# Reading a minibinder's interface with a HAD phosphatase

Our target was a family IIIA HAD phosphatase from Lachnospiraceae.

Target sequence: MKNKTFALFPRFSISSIYTLDFEKLYQKGYRALLFDIDNTLVLHDEPAREETVALFHRMQAAGFKTAVLSNNGVERVGAFQDRVRADLVIPNAGKPKAKAYLQAVEQFGIEKGQALFFGDQLFTDILGGNRAEVPTVLVKPMGKEKYFHILLKRILEKPFLLAYQRNHALFQEEITAVV

Starting minibinder: SEEFERREAATFEEVVREQFPELRAAGVDEEEFDDLEGKLREFLRHPEKYGVPEDGKRFIRVALEELRKVRQ

Computed backbone of the complex, before any changes:
């Protein structure tokens, strides 16, 4: 067992947010669900679909505060928000900086450990959440990358992802606690 | 936009400098170091083949330098 926590290692890892049991998450003490947009909620650059809208309704019906934290600009995030109606959206979030994560925690009036952040990128989503001390969930990317700088990022993240996966047994109990 | 991509690239460069020193402690082995280094060098050897933009070359060189340091 390693005796050091790494800033690029997520707390949990799941294949899709669309299969989560939100009632169980609420019962475990979580109160806010924070999301990246692209490759987490929808394919890159795509609008929210009906299933995405329904997902936000289910989360809110289960009692969660919902937020979108995206490095995209106001136009992309605003169009997405028009469909999903999250409780909070933060465009130009500047991930992996902790600021947007902490802003969401503060605005919802909760503790850091009561939020869960869902994203698909170690260098932005997971690193930012870990810097903010907000529990992170790595989601399998929904599709392929369109932009070279993101593709390169994925290549550079891969050694950390492989190292995380080799330590999967060390985190199995935490992973099952999310699902 | 080009400015959005430039901001992302600058942030990316900062993360590489911060996190790559941790690669060995995180459990990355020599085979994985060889694989990563090989992919990065292949991009620089044939940038037109892989569509590597000019600023992408700079970021690859930063990554290779940090990788060299952690492998010493």

All the structures and outcomes here came from computation rather than experiment.

## The hydrophobic patch and its borders

We began with F12M + V16E + L23E, and with these substitutions the binder was predicted to fall far short of the starting design. All three sat in binder helix 1. Phe12 had rested against the target's Phe123, Lys153 and Leu156, Val16 had grazed target Phe123 and Leu156, and Leu23 had met target Phe160.

No reliable bound arrangement emerged. Two new carboxylates facing a greasy surface were a plausible cause, though we could not separate the three effects. The start remained the working design.

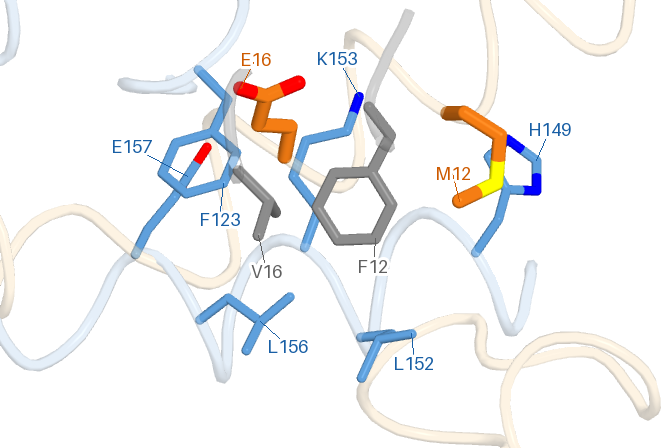
F12M and V16E laid onto the earlier design's pose, with old side chains in gray, new ones in orange, and target residues including Phe123, Lys153 and Leu156 in blue. These views use one predicted model apiece and draw its polar contacts as dashes; the discussion ignores those that don't recur across predictions.

For L36A, the calculation gave much weaker binding. From binder helix 2, Leu36 had spanned the target's Ile155, Leu156 and Pro159, whereas alanine only brushed that proline. Contacts with target Asn71, His149 and Leu152 were lost elsewhere too. A lone methyl group probably left this hydrophobic patch poorly covered.

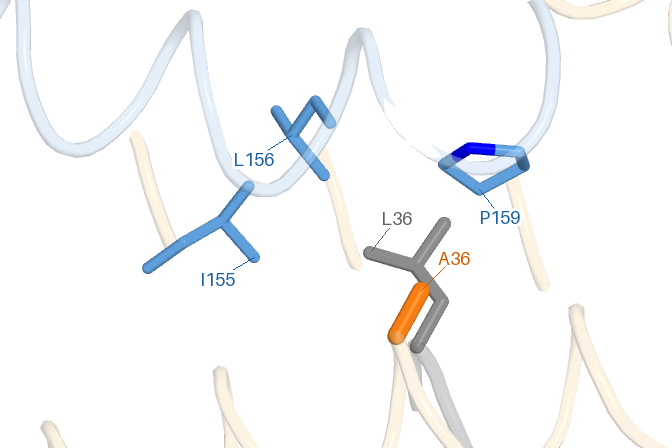
L36A beside target Ile155, Leu156 and Pro159.

Carrying E8W + E32Y + A63Y, the binder was severely impaired in predicted binding. Its Glu8 and Glu32 had formed salt bridges with target Lys153 and Arg166, respectively, while Ala63 in helix 3 had just reached target Leu156. This candidate could not be placed on the target with confidence. Lost charge pairing, crowding by the aromatic rings, or both may have been responsible.

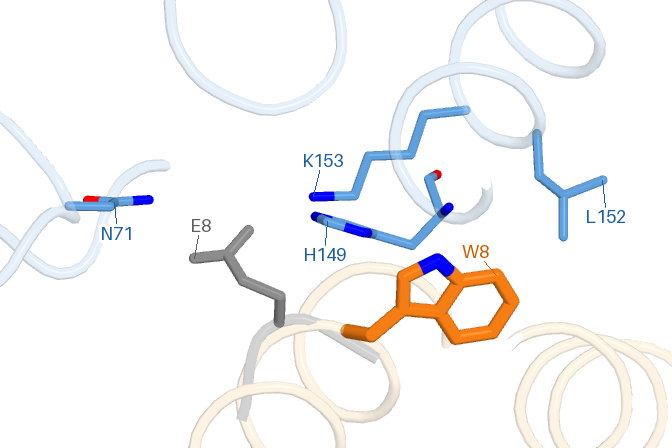
E8W with target Asn71, His149, Leu152 and Lys153.

With I60Y included, the binder was expected to underperform the working design. Isoleucine and tyrosine both reached target Leu152 from helix 3, so the differences lay next door: binder Phe43 lost that same leucine, and binder Val52 lost target Phe148. The larger ring may have disturbed its neighbours' fit.

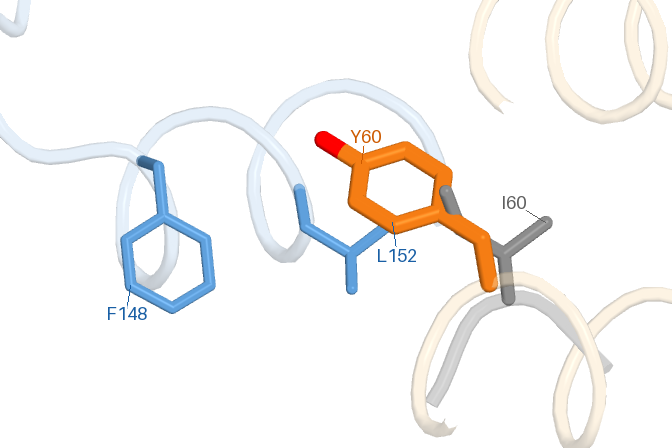
I60Y next to target Phe148 and Leu152.

For V15Y, binding was computed to be weaker. Val15, in binder helix 1, had touched both Phe123 and Leu127 of the target, and tyrosine kept only the phenylalanine. The start of the helix gained contacts, but binder Phe12 came off target Phe123, and binder Phe43 off target Leu152. The site seemed to suit a compact hydrophobic residue, and valine stayed.

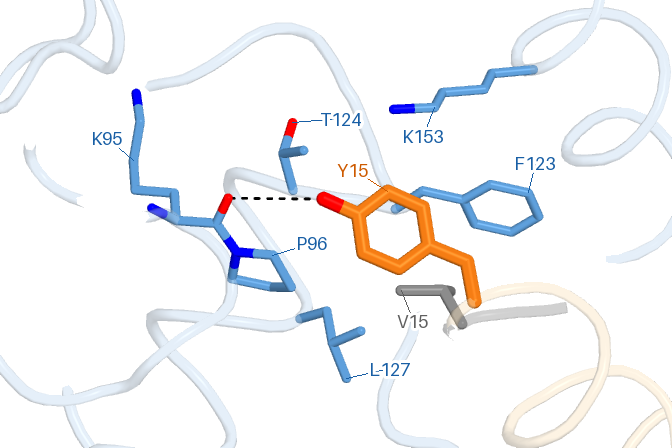
V15Y among target residues including Pro96, Phe123 and Leu127.

## Late helix 1 and the face of helix 2

The candidate carrying A25M was essentially unchanged in predicted binding. Near the end of binder helix 1, alanine had already lain against target Phe6, and methionine did the same. The extra length found no new partner, and the substitution was not kept.

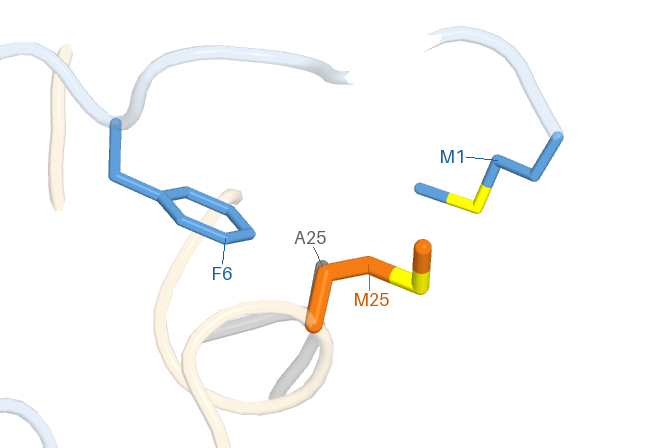
A25M near target Met1 and Phe6.

With E32D + L40T + F43M in helix 2, the binder was predicted to trail the working design. Its Asp32 preserved the salt bridge to target Arg166 but gave up target Leu162. Binder Leu40 had sat against target Leu156, whereas threonine only skimmed it and the adjacent Ile155. Binder Met43 retained the phenylalanine's target partners, Phe148, Leu152 and Ile155. Thinner hydrophobic packing was a reasonable explanation, but this candidate alone could not tell us which substitution mattered.

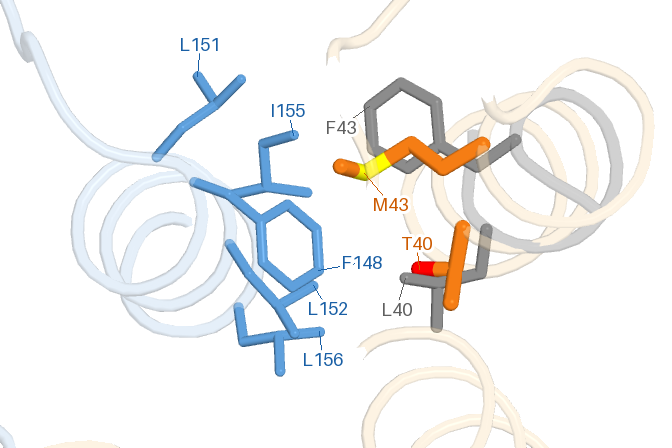
F43M and L40T facing target residues including Phe148, Leu152, Ile155 and Leu156.

Modelling F20Y gave weaker binding. Phe20 in binder helix 1 had nestled against target Leu156 and Phe160, but tyrosine held no lasting contact, and the whole binder shifted. Its Glu14 now paired with target Arg131, while its Thr11 left target Pro96 and its Phe12 left target Lys153. We had added just a hydroxyl, but burying one among nonpolar side chains is costly, which may explain the move.

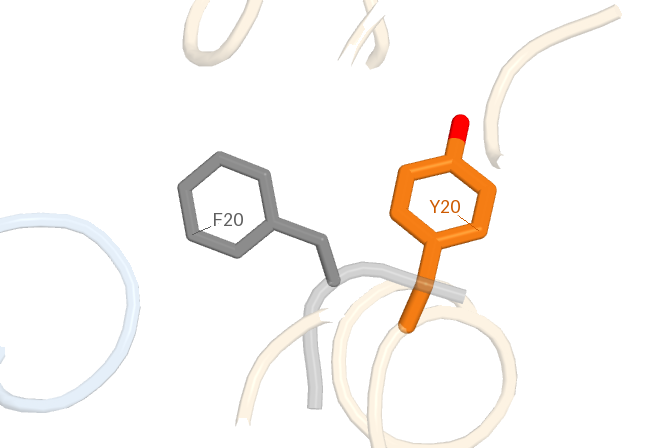
F20Y, with the old binder laid onto the new pose.

Carrying L36M, the binder was about level with the working design in predicted binding. Methionine still covered target Leu156 and Pro159, although it missed Ile155. Set beside the alanine result, this suggested that position 36 needed hydrophobic reach more than one exact shape. Leucine stayed, so we were still working from the starting sequence.

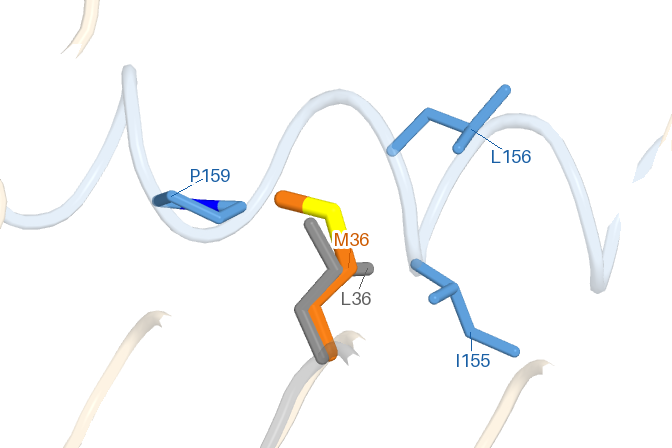
L36M against target Ile155, Leu156 and Pro159.

## Helix 1 and the flanking salt bridges

With F12L in place, the binder was predicted to outbind the working design. Leucine kept the ring's contacts with target Phe123, Lys153 and Leu156, and added target Leu152. Meanwhile, binder Phe4 lost its contact with target Asn71, as did binder Glu5 with target His149. A smaller, branched side chain apparently fitted this hydrophobic site better than a flat ring. This candidate became the working design.

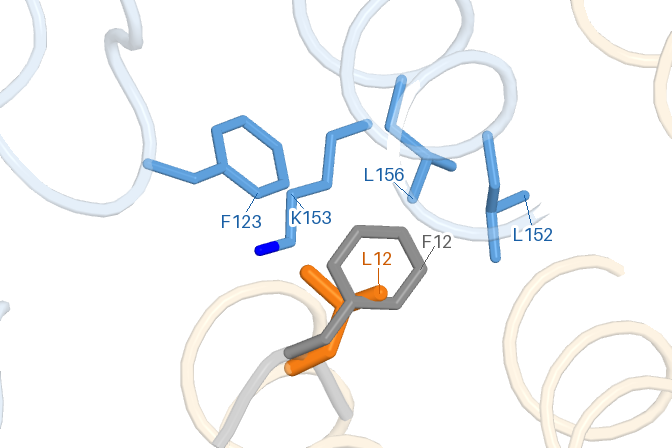
F12L surrounded by target Phe123, Leu152, Lys153 and Leu156.

For E18V + V28F + E32R, the computed result was far weaker binding. Binder Glu18 had paired with target Arg131, and valine found no steady partner. In the binder's loop, Phe28 met target Pro159 just as valine had. Binder Arg32 put a positive charge close to target Arg166, where there had been a salt bridge, and the bridge from binder Glu22 to target Lys4 vanished as well.

Charge looked a likely culprit, although helix 1 also lost packing against target Phe123 and Leu127, and no substitution was tested alone.

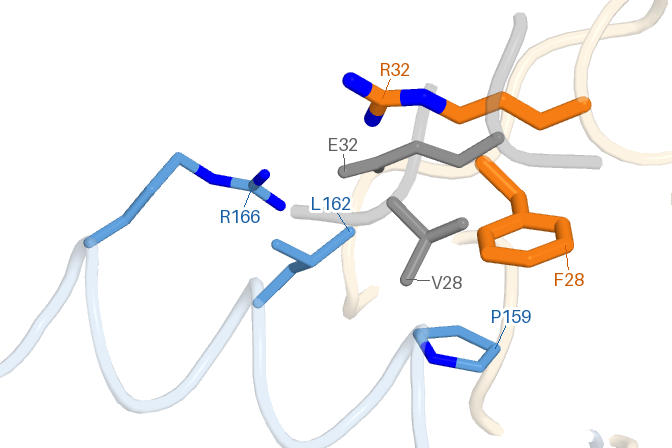
V28F and E32R with target Pro159, Leu162 and Arg166.

Carrying A9Y, the binder was improved in predicted binding. Ala9 in helix 1 had made no consistent contact with the target. Tyrosine reached target His149, and binder Glu5 regained its contact with that histidine. The ring presumably bridged a gap that a methyl group could not. The working design now held F12L + A9Y.

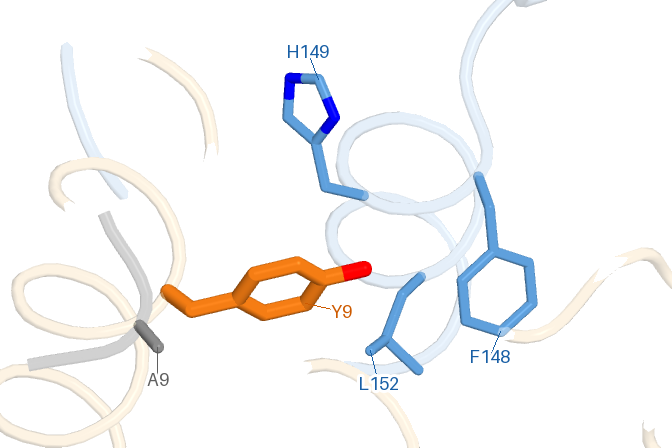
A9Y beside target Phe148, His149 and Leu152.

Once Q19D was included, the binder was expected to lag far behind the working design. Gln19 in helix 1 had leaned on target Leu8, while aspartate met target Leu127 instead. Binder Ala26 also picked up target Phe9. The contacts alone hardly explained so large a drop, but a short, charged side chain among leucines may have paid heavily for shedding its water.

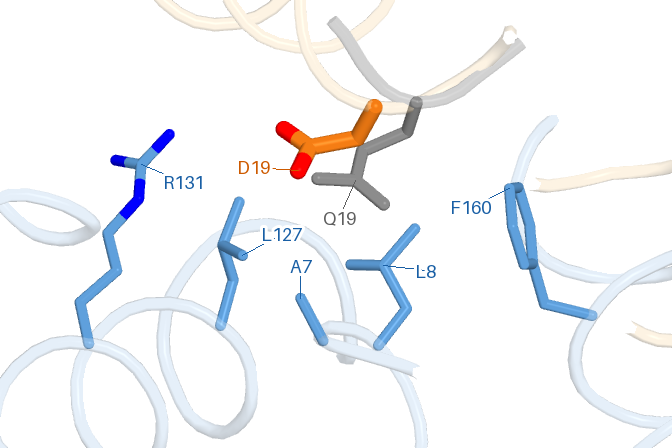
Q19D with target residues including Leu8, Leu127 and Arg131.

## Around the rim of the interface

The calculation for Y9L + A25P + F43L gave much weaker binding. The binder's Tyr9, Ala25 and Phe43 had engaged, in that order, the target's His149, Phe6 and the patch around Phe148 and Ile155. With no trustworthy model of the new complex, we had no new contacts to inspect. Proline could have disrupted the end of helix 1, and losing two aromatic rings could have reduced packing.

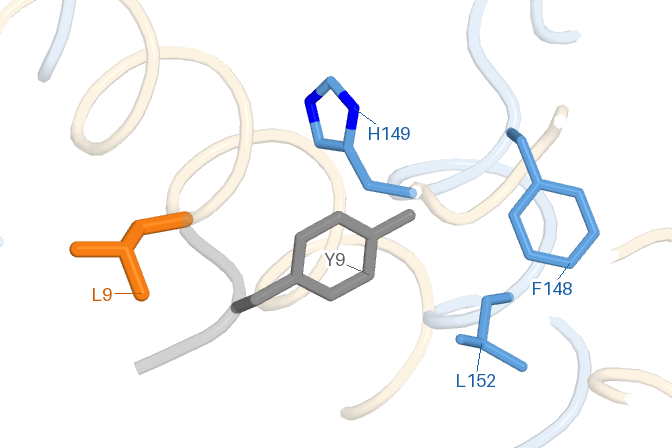
Y9L laid onto the earlier design's pose, near target Phe148, His149 and Leu152.

Carrying E32D, the binder was about unchanged in modelled binding. The shorter acid in helix 2 let go of target Leu162 but held the salt bridge with target Arg166, so charge appeared to matter more than length. That also pointed toward L40T or F43M as the trouble in the earlier helix 2 candidate, though the background had since changed. Glutamate stayed.

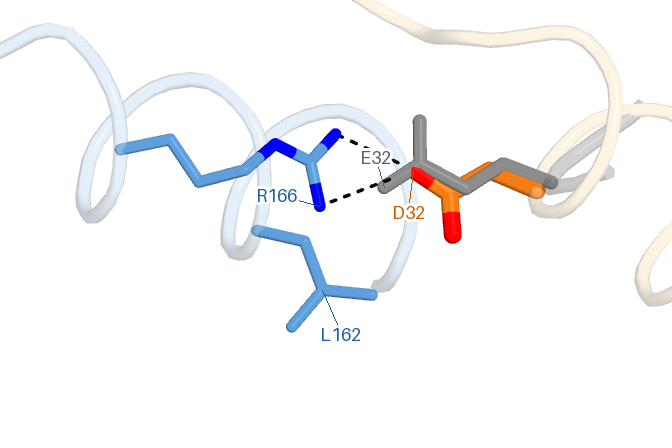
E32D next to target Leu162 and Arg166.

With F4E included, the binder was predicted to track the working design closely. Phe4, at the beginning of helix 1, had touched target Asn71 in this comparison, and glutamate made no stable contact. The Asn71 contact had come and gone between models, so it probably contributed little. We did not carry the substitution forward.

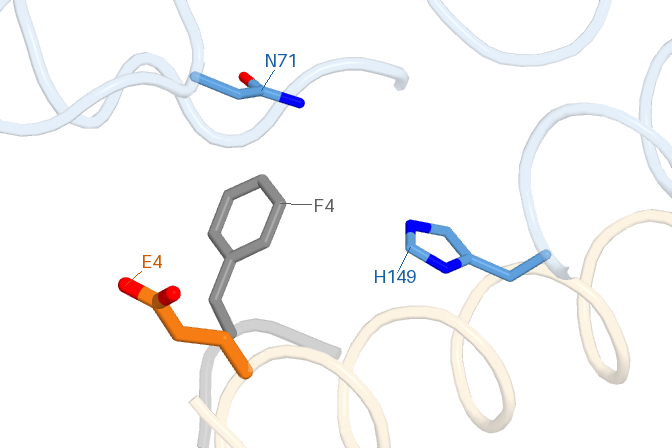
F4E near target Asn71 and His149.

For Q19W, the computed binding was weaker. Where the binder's glutamine had met target Leu8, tryptophan spread across target Lys4, Leu8, Leu127 and Phe160, and the end of helix 1 gained contacts too. Farther back, however, binder Thr11, Leu12 and Val15 lost target Pro96, Phe123 and Leu127, respectively. The bulky ring may have levered that stretch away, at a greater cost than its new contacts repaid.

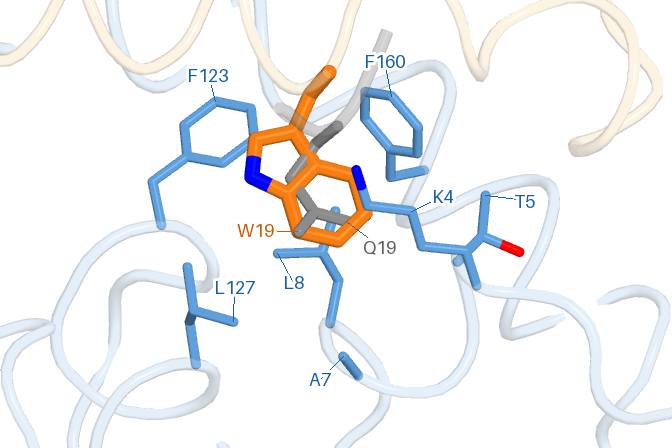
Q19W among target residues including Lys4, Leu8, Leu127 and Phe160.

Carrying E22Y + D29T + F59V, the binder improved on the working design in predicted binding. In helix 1, Tyr22 traded a salt bridge with target Lys4 for packing against that lysine and the adjacent Thr5. In the loop, Thr29 lightly touched target Arg166, where aspartate had had no steady partner. In helix 3, Val59 kept target Leu152 but gave up the phenylalanine's contact with target Leu156.

Elsewhere, binder Tyr9 gained target Phe148 and a hydrogen bond to the backbone of target His149. Binder Ala25 and Ala26 left target Phe6, with Ala26 settling on target Phe160, and binder Phe43 lost target Leu152. The benefit may have come from this broader resettling, and no single substitution could claim it. All three were kept.

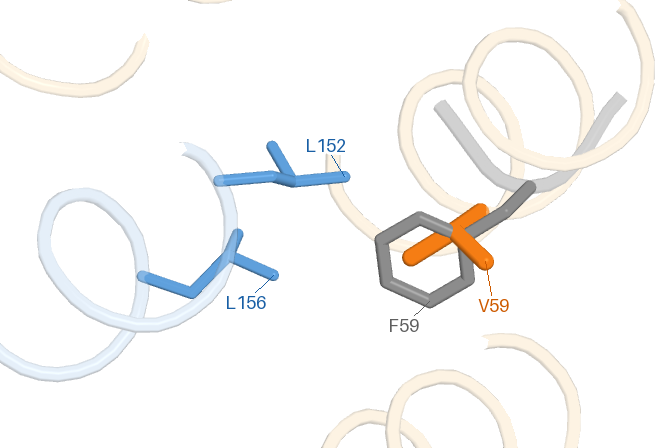
F59V beside target Leu152 and Leu156.

## The interface as a whole

That candidate was the best overall. It combined A9Y + F12L + E22Y + D29T + F59V and, in a confidently modelled complex, was predicted to bind far better than the start.

Final sequence: SEEFERREYATLEEVVREQFPYLRAAGVTEEEFDDLEGKLREFLRHPEKYGVPEDGKRVIRVALEELRKVRQ

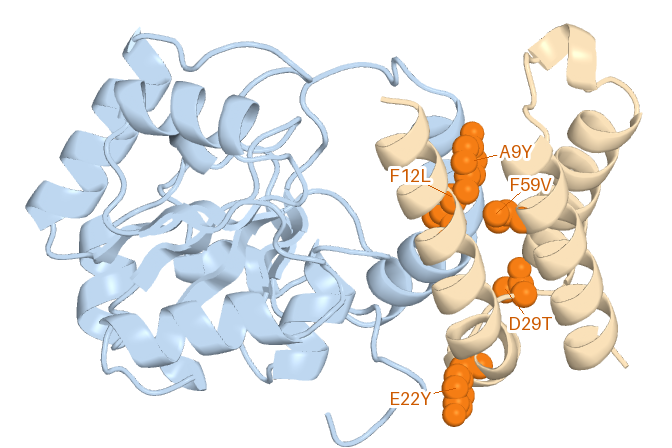
The whole final complex, with the target in pale blue, the binder in pale orange, and side chains that differ from the start as orange spheres.

So what did this target want? Above all, the predictions favored well-fitted hydrophobic side chains over its Phe123, Leu127 and the stretch from Phe148 to Phe160. On binder helix 1, that meant leucine at 12, compact valine at 15 and phenylalanine at 20, with Leu23 alongside. On helix 2, it meant leucine or methionine at 36, supported by Leu40 and Phe43, which were only changed in combinations. On helix 3, isoleucine was preferred to tyrosine at 60.

Around that core, the predictions favored tyrosine at binder position 9, reaching target His149, and neutral, modestly sized glutamine at 19. Acids at binder positions 8, 18 and 32 paired with target Lys153, Arg131 and Arg166, and either acid served at 32, though the case for needing these bridges rested on combined substitutions. The binder's Tyr22, Thr29 and Val59 were favored as a set, while positions 4 and 25 tolerated glutamate and methionine, respectively.

The predictions argued against cutting binder position 36 down to alanine, putting tyrosine at 15, 20 or 60, and placing aspartate or tryptophan at 19. Less directly, they warned against acids facing the hydrophobic patch, proline within helix 1, and a positive charge opposite the target's Arg166.